# Interface changes in a minibinder against a tetratricopeptide repeat protein

The target was a tetratricopeptide repeat protein from Gammaproteobacteria.

Target sequence: VEIAHFYCVLALQAMGSDDLDRVMSLLKRADAADKQCARVSIMFGRIYMAQNDYAKAAESLQRVLSQDKELVSETLPMLQECYTHLPE

Starting binder sequence: SSSSSSSSSSEEIKELIEIIEEIIKIIKKMLKRQEANGKKNKRFVRFLKRALKKLEKELKELKAQ

Predicted complex (target, then binder):
Amino acid sequence: VEIAHFYCVLALQAMGSDDLDRVMSLLKRADAADKQCARVSIMFGRIYMAQNDYAKAAESLQRVLSQDKELVSETLPMLQECYTHLPE
Amino acid sequence: SSSSSSSSSSEEIKELIEIIEEIIKIIKKMLKRQEANGKKNKRFVRFLKRALKKLEKELKELKAQ
């Protein structure tokens, strides 16, 4: 948990410098450190949405349902937005 | 196993039940809006129905404790 949080903080700092490759690398390390960290999944989702990759964003955000119920209610509107952009 | 299997308290279980019930309400509301909407998103509806079924099962199990 603390290791995953550490990588999340570093990823946030890298977002400030627009180094997306570093952000994604750090988030992957955070996910490896704690596969139940919903904040990591939400950060993946937000980045994928910013890149217009709504399919990958939705996949990331769906994980929150099994990771942390407290964050699901906030995640559902994000998922709805993603699916609005995805064709049938 | 005897160690952490009984670590959850009655209050923690009650809090989880309340959270799941709130999520179920939100999902049902979203499904109703999707059905009323002329431009339904089949993938979102499929996800919502799967999530609802999973959460209702988990809620029943928690209430049975």

All structures and effects on binding described here were computed, and none was tested by experiment.

## Helix 2 and the loop before it

Trial 1 made the change K54E in helix 2 of the binder, where the lysine only grazed target L65 and S66. The charge reversal was expected to make little difference to binding, and the starting design was retained. The glutamate kept a faint contact with target L65. Neither side chain engaged a charged target residue, which may explain why the sign of the charge mattered so little.

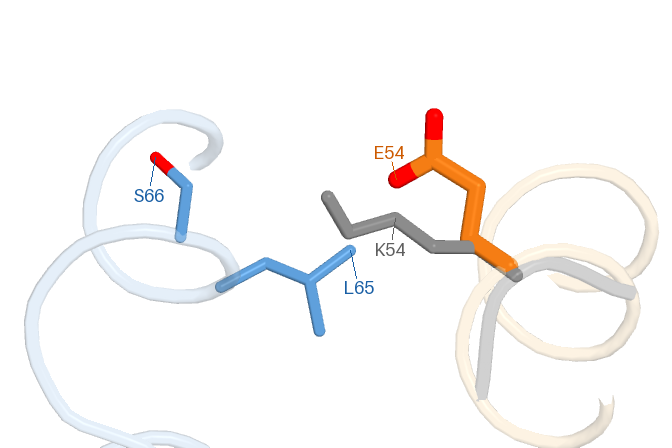
K54E beside target L65 and S66, with the old side chain in gray, the new one in orange and target residues in blue. Each close-up shows one of several predicted models, with close polar atoms joined by dashes; the description keeps to bonds found in a majority of the models.

Trial 2 introduced F44Q, replacing a helix 2 phenylalanine that lay against target L79, Q80 and Y83. This change was expected to hurt binding severely and was discarded. The glutamine still met target Q80 and Y83 but lost L79, while binder M30 gained contact with target Q80 and binder F47 with target L65. A flexible, polar amide was probably a poor substitute for a broad hydrophobic ring next to a leucine and a tyrosine, and the contacts gained elsewhere did not appear to compensate.

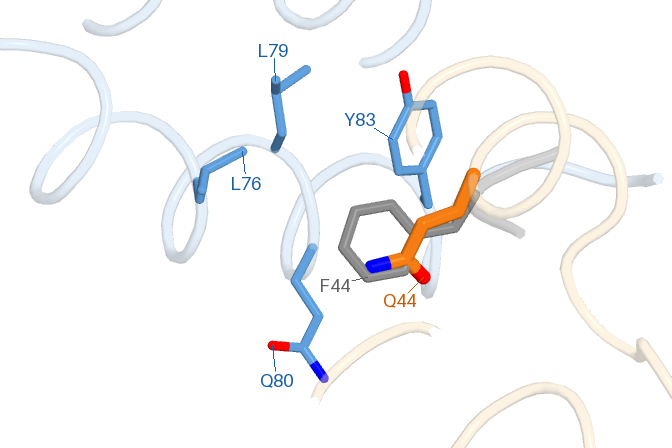
F44Q with target L76, L79, Q80 and Y83.

In trial 3, K42R altered the start of helix 2, where the lysine rested against target E88 and hydrogen bonded to it through the binder backbone. Predicted binding stayed about the same, so the lysine remained. The arginine merely brushed E88, and the hydrogen bond was gone. Weakening this contact at no evident cost suggested that it contributed little.

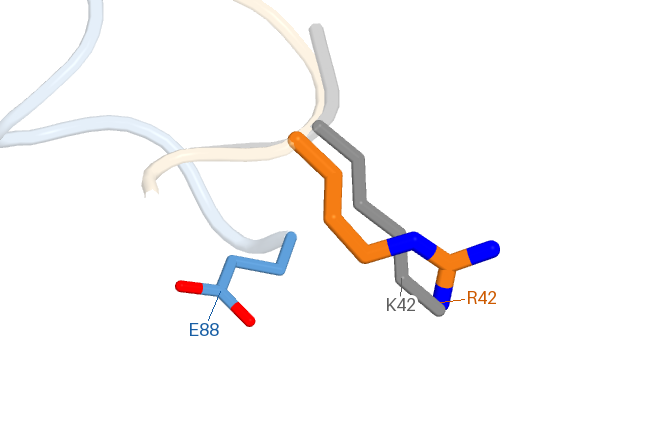
K42R next to target E88.

Trial 4 placed N41L in the loop between the binder helices. The asparagine had contacted target Y83 and formed a hydrogen bond to its backbone. The change was expected to help, and this variant became the best design so far. The leucine lay against target Q80 and T84 instead, while binder I26 loosened its contact with target L76. Covering the threonine methyl group and the aliphatic part of the glutamine may have been worth more than the lost hydrogen bond, since polar groups in a loop can often bond to water just as well.

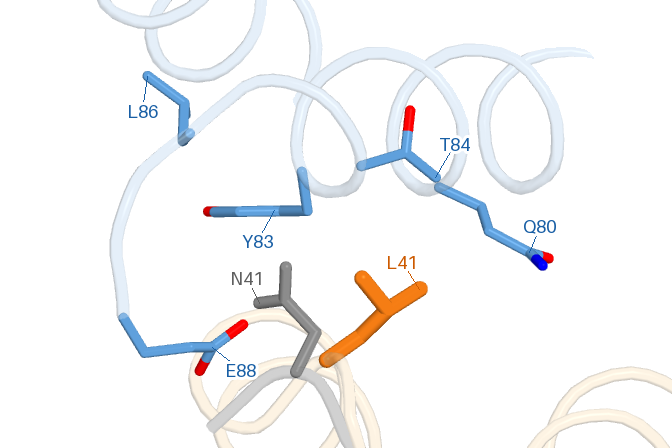
N41L among target Q80, Y83, T84, L86 and E88.

Trial 5 applied L41Y+F44V to that design, altering both the new leucine beside target Q80 and T84 and the ring that met target L79, Q80 and Y83. Together the changes were expected to hurt greatly, and neither was kept. The variant could not be placed reliably on the target, so its contacts were unknown. A short, branched valine probably could not span the surface covered by phenylalanine, but the bulkier tyrosine might also have been responsible.

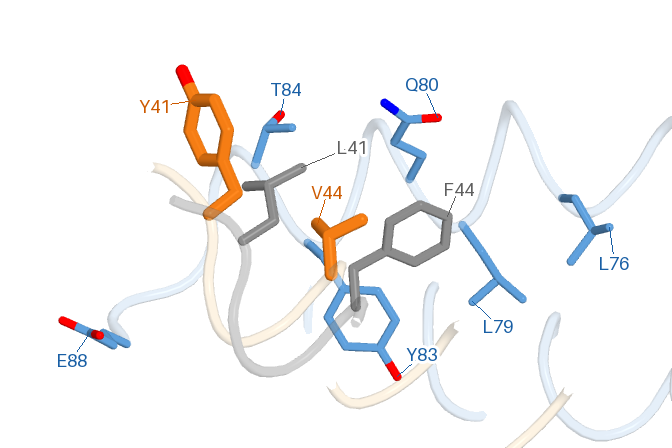
L41Y+F44V with target L76, L79, Q80, Y83, T84 and E88.

## Contacts along both helices

Trial 6 combined F44Q+E58Y in helix 2. Binder F44 had rested on target L79, Q80 and Y83, and binder E58 had formed a salt bridge with target K69. The pair was expected to hurt binding by a wide margin, leaving the N41L variant as the best design so far. Again, no dependable bound arrangement emerged. F44Q alone had been very unfavorable in trial 2 and could have accounted for the result, so the effect of the tyrosine remained unresolved.

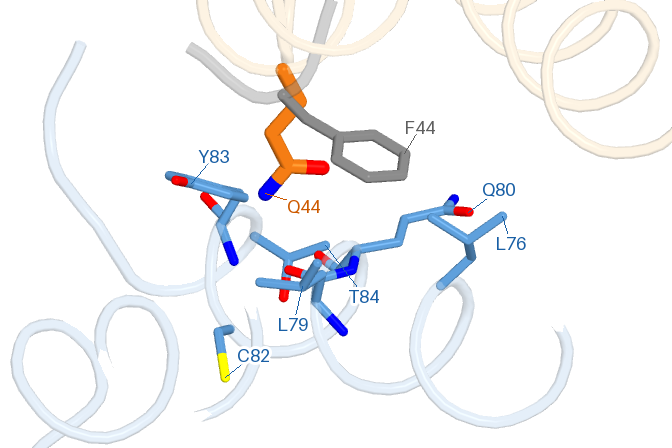
F44Q near target L76, L79, Q80 and Y83, with the variant laid onto the earlier design's pose.

Trial 7 made L16M in helix 1, at a leucine in contact with target K69. The change was expected neither to help nor to hurt, and it was not adopted. Methionine met the same lysine. Because lysine carries its charge at the end of a hydrocarbon stem, either nonpolar side chain could plausibly lie along it to similar effect.

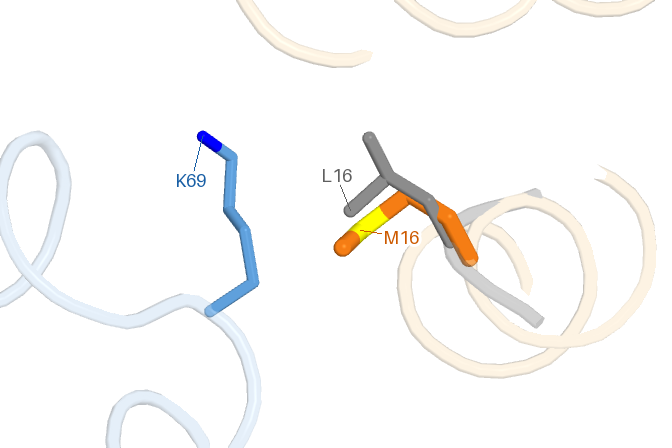
L16M beside target K69.

In trial 8, I26T+F44Y changed a residue in each helix. Binder I26 lay at the edge of contact with target S73 and L76, whereas F44 sat against target L79, Q80 and Y83. This combination was expected to hurt and was set aside. The threonine only skimmed target L76. The tyrosine preserved the contacts of the original ring and added a hydrogen bond to the backbone of L76, so the contacts offered no clear explanation. The cost of removing water from the hydroxyl group, or threonine's smaller nonpolar surface, might have been responsible, but the trial did not separate the changes.

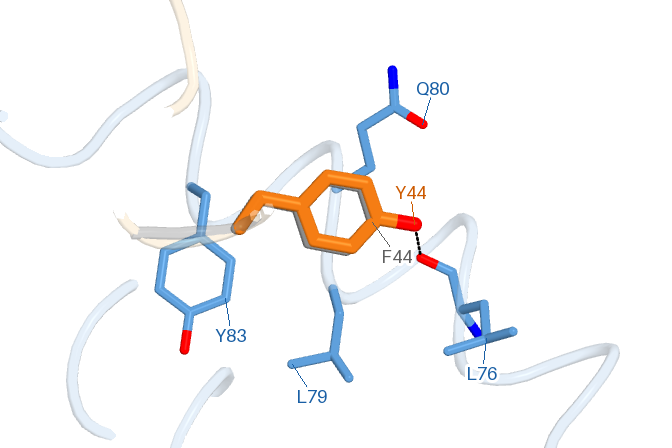
F44Y with target L76, L79, Q80 and Y83.

Trial 9 tested E58I, replacing the helix 2 glutamate that paired with the charge of target K69. Isoleucine was expected to hurt binding, and the glutamate stayed. The new side chain scarcely reached the lysine and could not form a salt bridge. Loss of that interaction was the likely cause, suggesting that K69 was best served by an acidic partner for its tip as well as nonpolar neighbors for its stem.

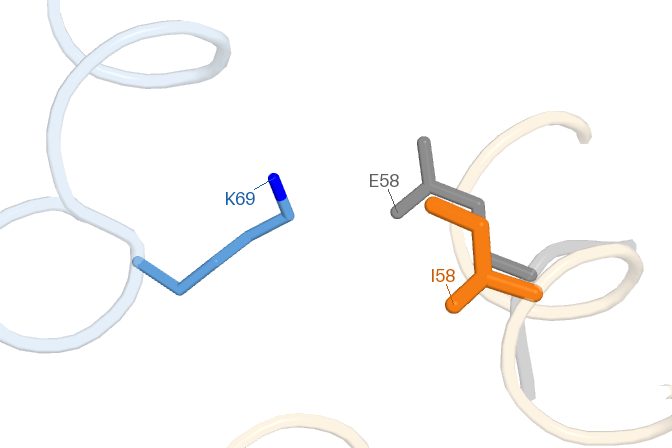
E58I next to target K69.

## The start of helix 2 and the binder's N-terminus

Trial 10 introduced V45I at a helix 2 position with no persistent target contact. No appreciable effect on binding was predicted, and valine was retained. The isoleucine likewise made no lasting contact. Although it followed binder F44 in sequence, successive residues in a helix point in different directions, and the extra carbon probably added nothing to the interface.

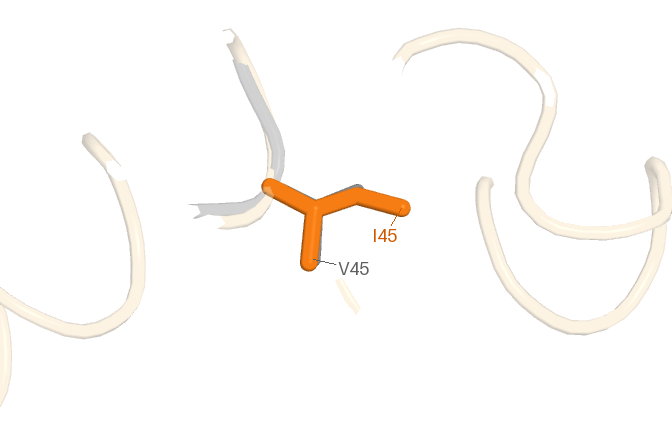
V45I, with no target residue close enough to be drawn.

Trial 11 joined S4E+R43G. Binder S4, in the N-terminal loop, had no stable contact with the target, while R43 in helix 2 leaned on target Y83 and hydrogen bonded through its backbone to target E88. The pair was expected to help, and both changes joined N41L in the best design so far. Binder E4 also lacked a stable contact, and G43 made only glancing contact with target Y83 and E88, so the contacts at these positions did not explain the gain. Glycine might have eased the turn into helix 2, or the lower net positive charge might have mattered, but neither change could be credited alone.

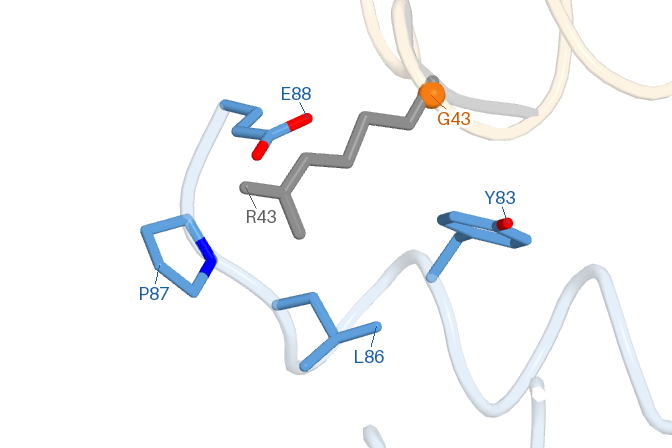
R43G near target Y83, L86, P87 and E88.

## The surface around target L65 and K69, and the binder's C-terminus

Trial 12 made L55F, enlarging a helix 2 leucine that sat against target L65 and K69. Relative to the best design so far, the change was expected to hurt, and it was dropped. Phenylalanine reached the same target residues, but other contacts shifted. Binder I26 gained target S73, binder F47 gained target L65 and Y83, and binder K54 lost its contact with target L65. The larger, rigid ring may have nudged the helices into a less favorable fit despite the added contacts.

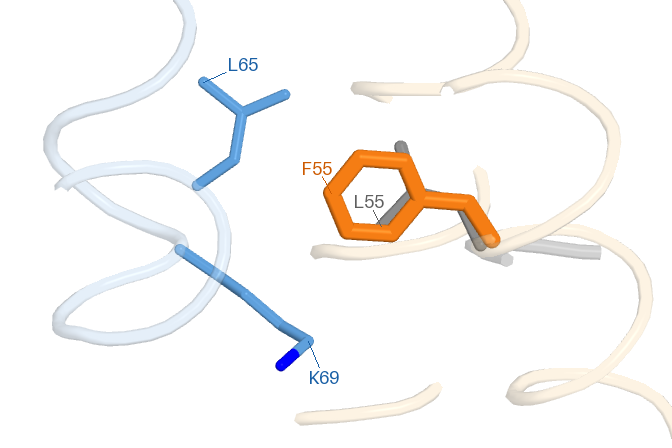
L55F with target L65 and K69.

In trial 13, I23T replaced a helix 1 isoleucine that touched target K69 and V72. Threonine was expected to hurt binding and was not carried forward. It kept V72 but no longer met K69. Binder L16 also lost that lysine, while binder A51 came against target L65. The smaller, more polar side chain probably weakened the nonpolar surface that helix 1 presented to K69.

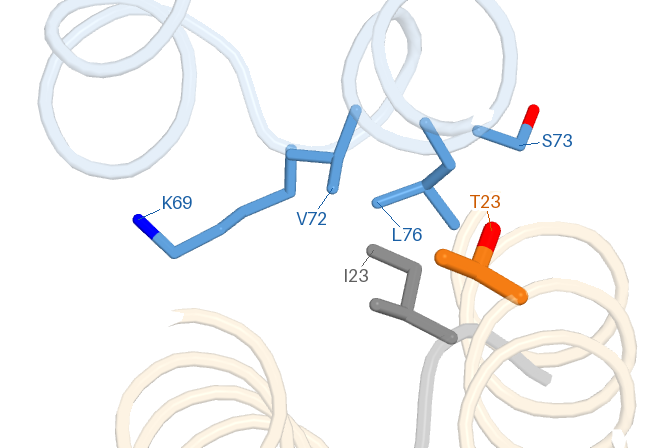
I23T among target K69, V72, S73 and L76.

Trial 14 repeated L16M, now in the design carrying S4E+N41L+R43G, where the leucine still lay against target K69. The expected effect was again neutral, and leucine was kept. Methionine preserved the contact, supporting the inference that this position tolerated nonpolar side chains of similar size.

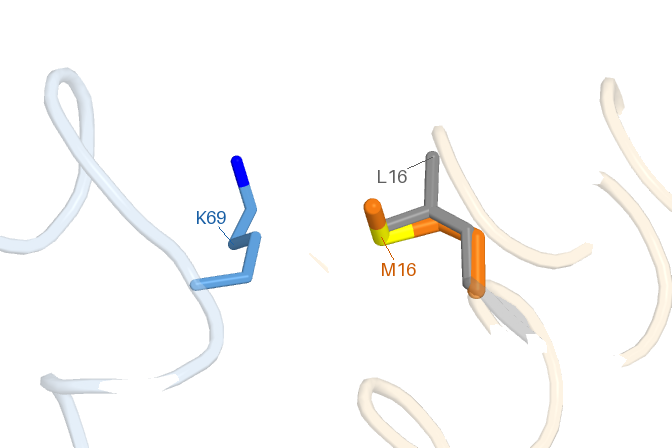
L16M with target K69.

Trial 15 combined F47L+L55F in helix 2. Binder F47 had contacted target Q62 and L79, and binder L55 had contacted target L65 and K69. These changes were expected to hurt, so the best design so far stood. Binder L47 retained target Q62 and L79 and added Y83, whereas F55 held only K69. As in trial 12, binder I26 gained target S73 and binder K54 lost target L65. L55F had been unfavorable alone and may have sufficed to explain the outcome. F47L did not rescue it, but its own effect was not isolated.

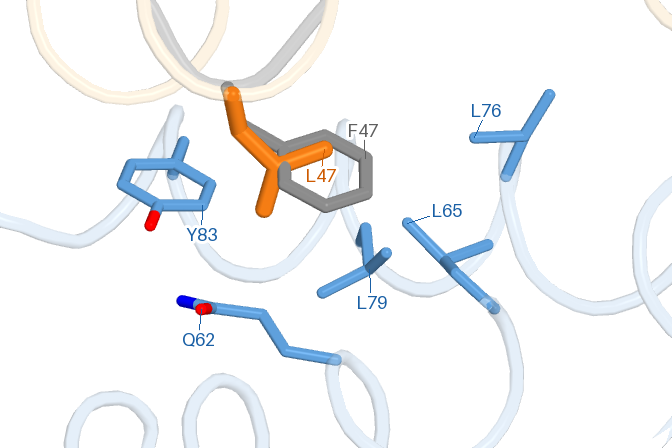
F47L with target Q62, L65, L76, L79 and Y83.

Trial 16 made Q65M at the binder's C-terminal residue, which had no sustained contact with the target. Binding was expected to be essentially unchanged, and the glutamine remained. Methionine found no steady partner either, so its hydrophobic side chain presumably had no target surface to cover.

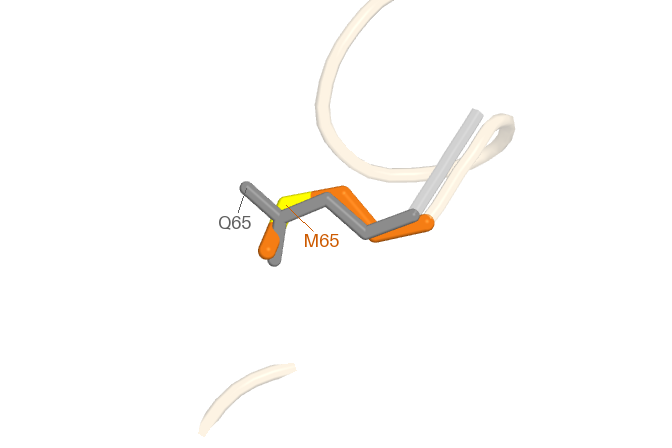
Q65M in the binder, with no target residue near enough to be drawn.

## The interface as a whole

The best design overall carried S4E+N41L+R43G and was predicted to bind better than the starting design.

Final binder sequence: SSSESSSSSSEEIKELIEIIEEIIKIIKKMLKRQEANGKKLKGFVRFLKRALKKLEKELKELKAQ

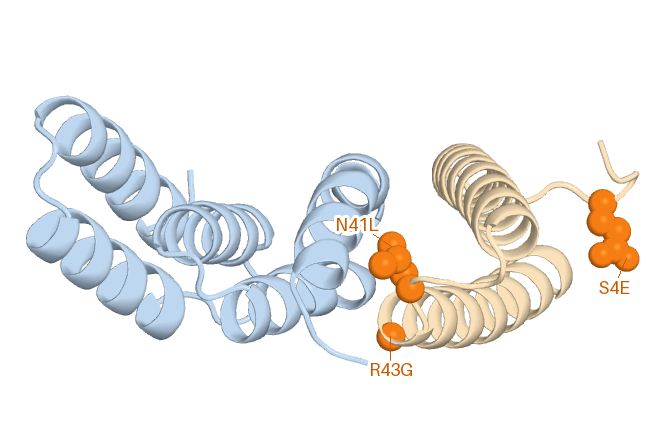
The whole final complex, with the target in pale blue, the binder in pale orange and the side chains that differ from the start as orange spheres.

The final interface was modeled with confidence. In helix 1, binder L16, I19, I20 and I23 gathered around target K69, with I19 also reaching target E70, I23 reaching target V72 and M30 meeting target L76. Binder L41 in the loop rested on target T84. In helix 2, F44 covered target L79, Q80 and Y83, and F47 met target Q62 and L79. Binder K54 and L55 lay against target L65, L55 also touched target K69, and K42 touched target E88. Salt bridges joined binder R46 to target E88 and binder E58 to target K69.

The predictions favored a binder that engaged two main regions of this target. At target L79, Q80 and Y83, they favored phenylalanine at binder position 44, with leucine in preference to asparagine nearby at position 41. Around target L65, K69 and V72, they favored isoleucine at binder position 23, leucine at 55, leucine or methionine at 16, and glutamate at 58 to pair with the lysine. S4E+R43G was favored as a pair, while the changes tried at binder positions 42, 45, 54 and 65 made little difference. The predictions argued most strongly against giving up the aromatic ring at binder position 44, and also against a smaller polar residue at 23, a bulky ring at 55 and loss of the negative charge at 58.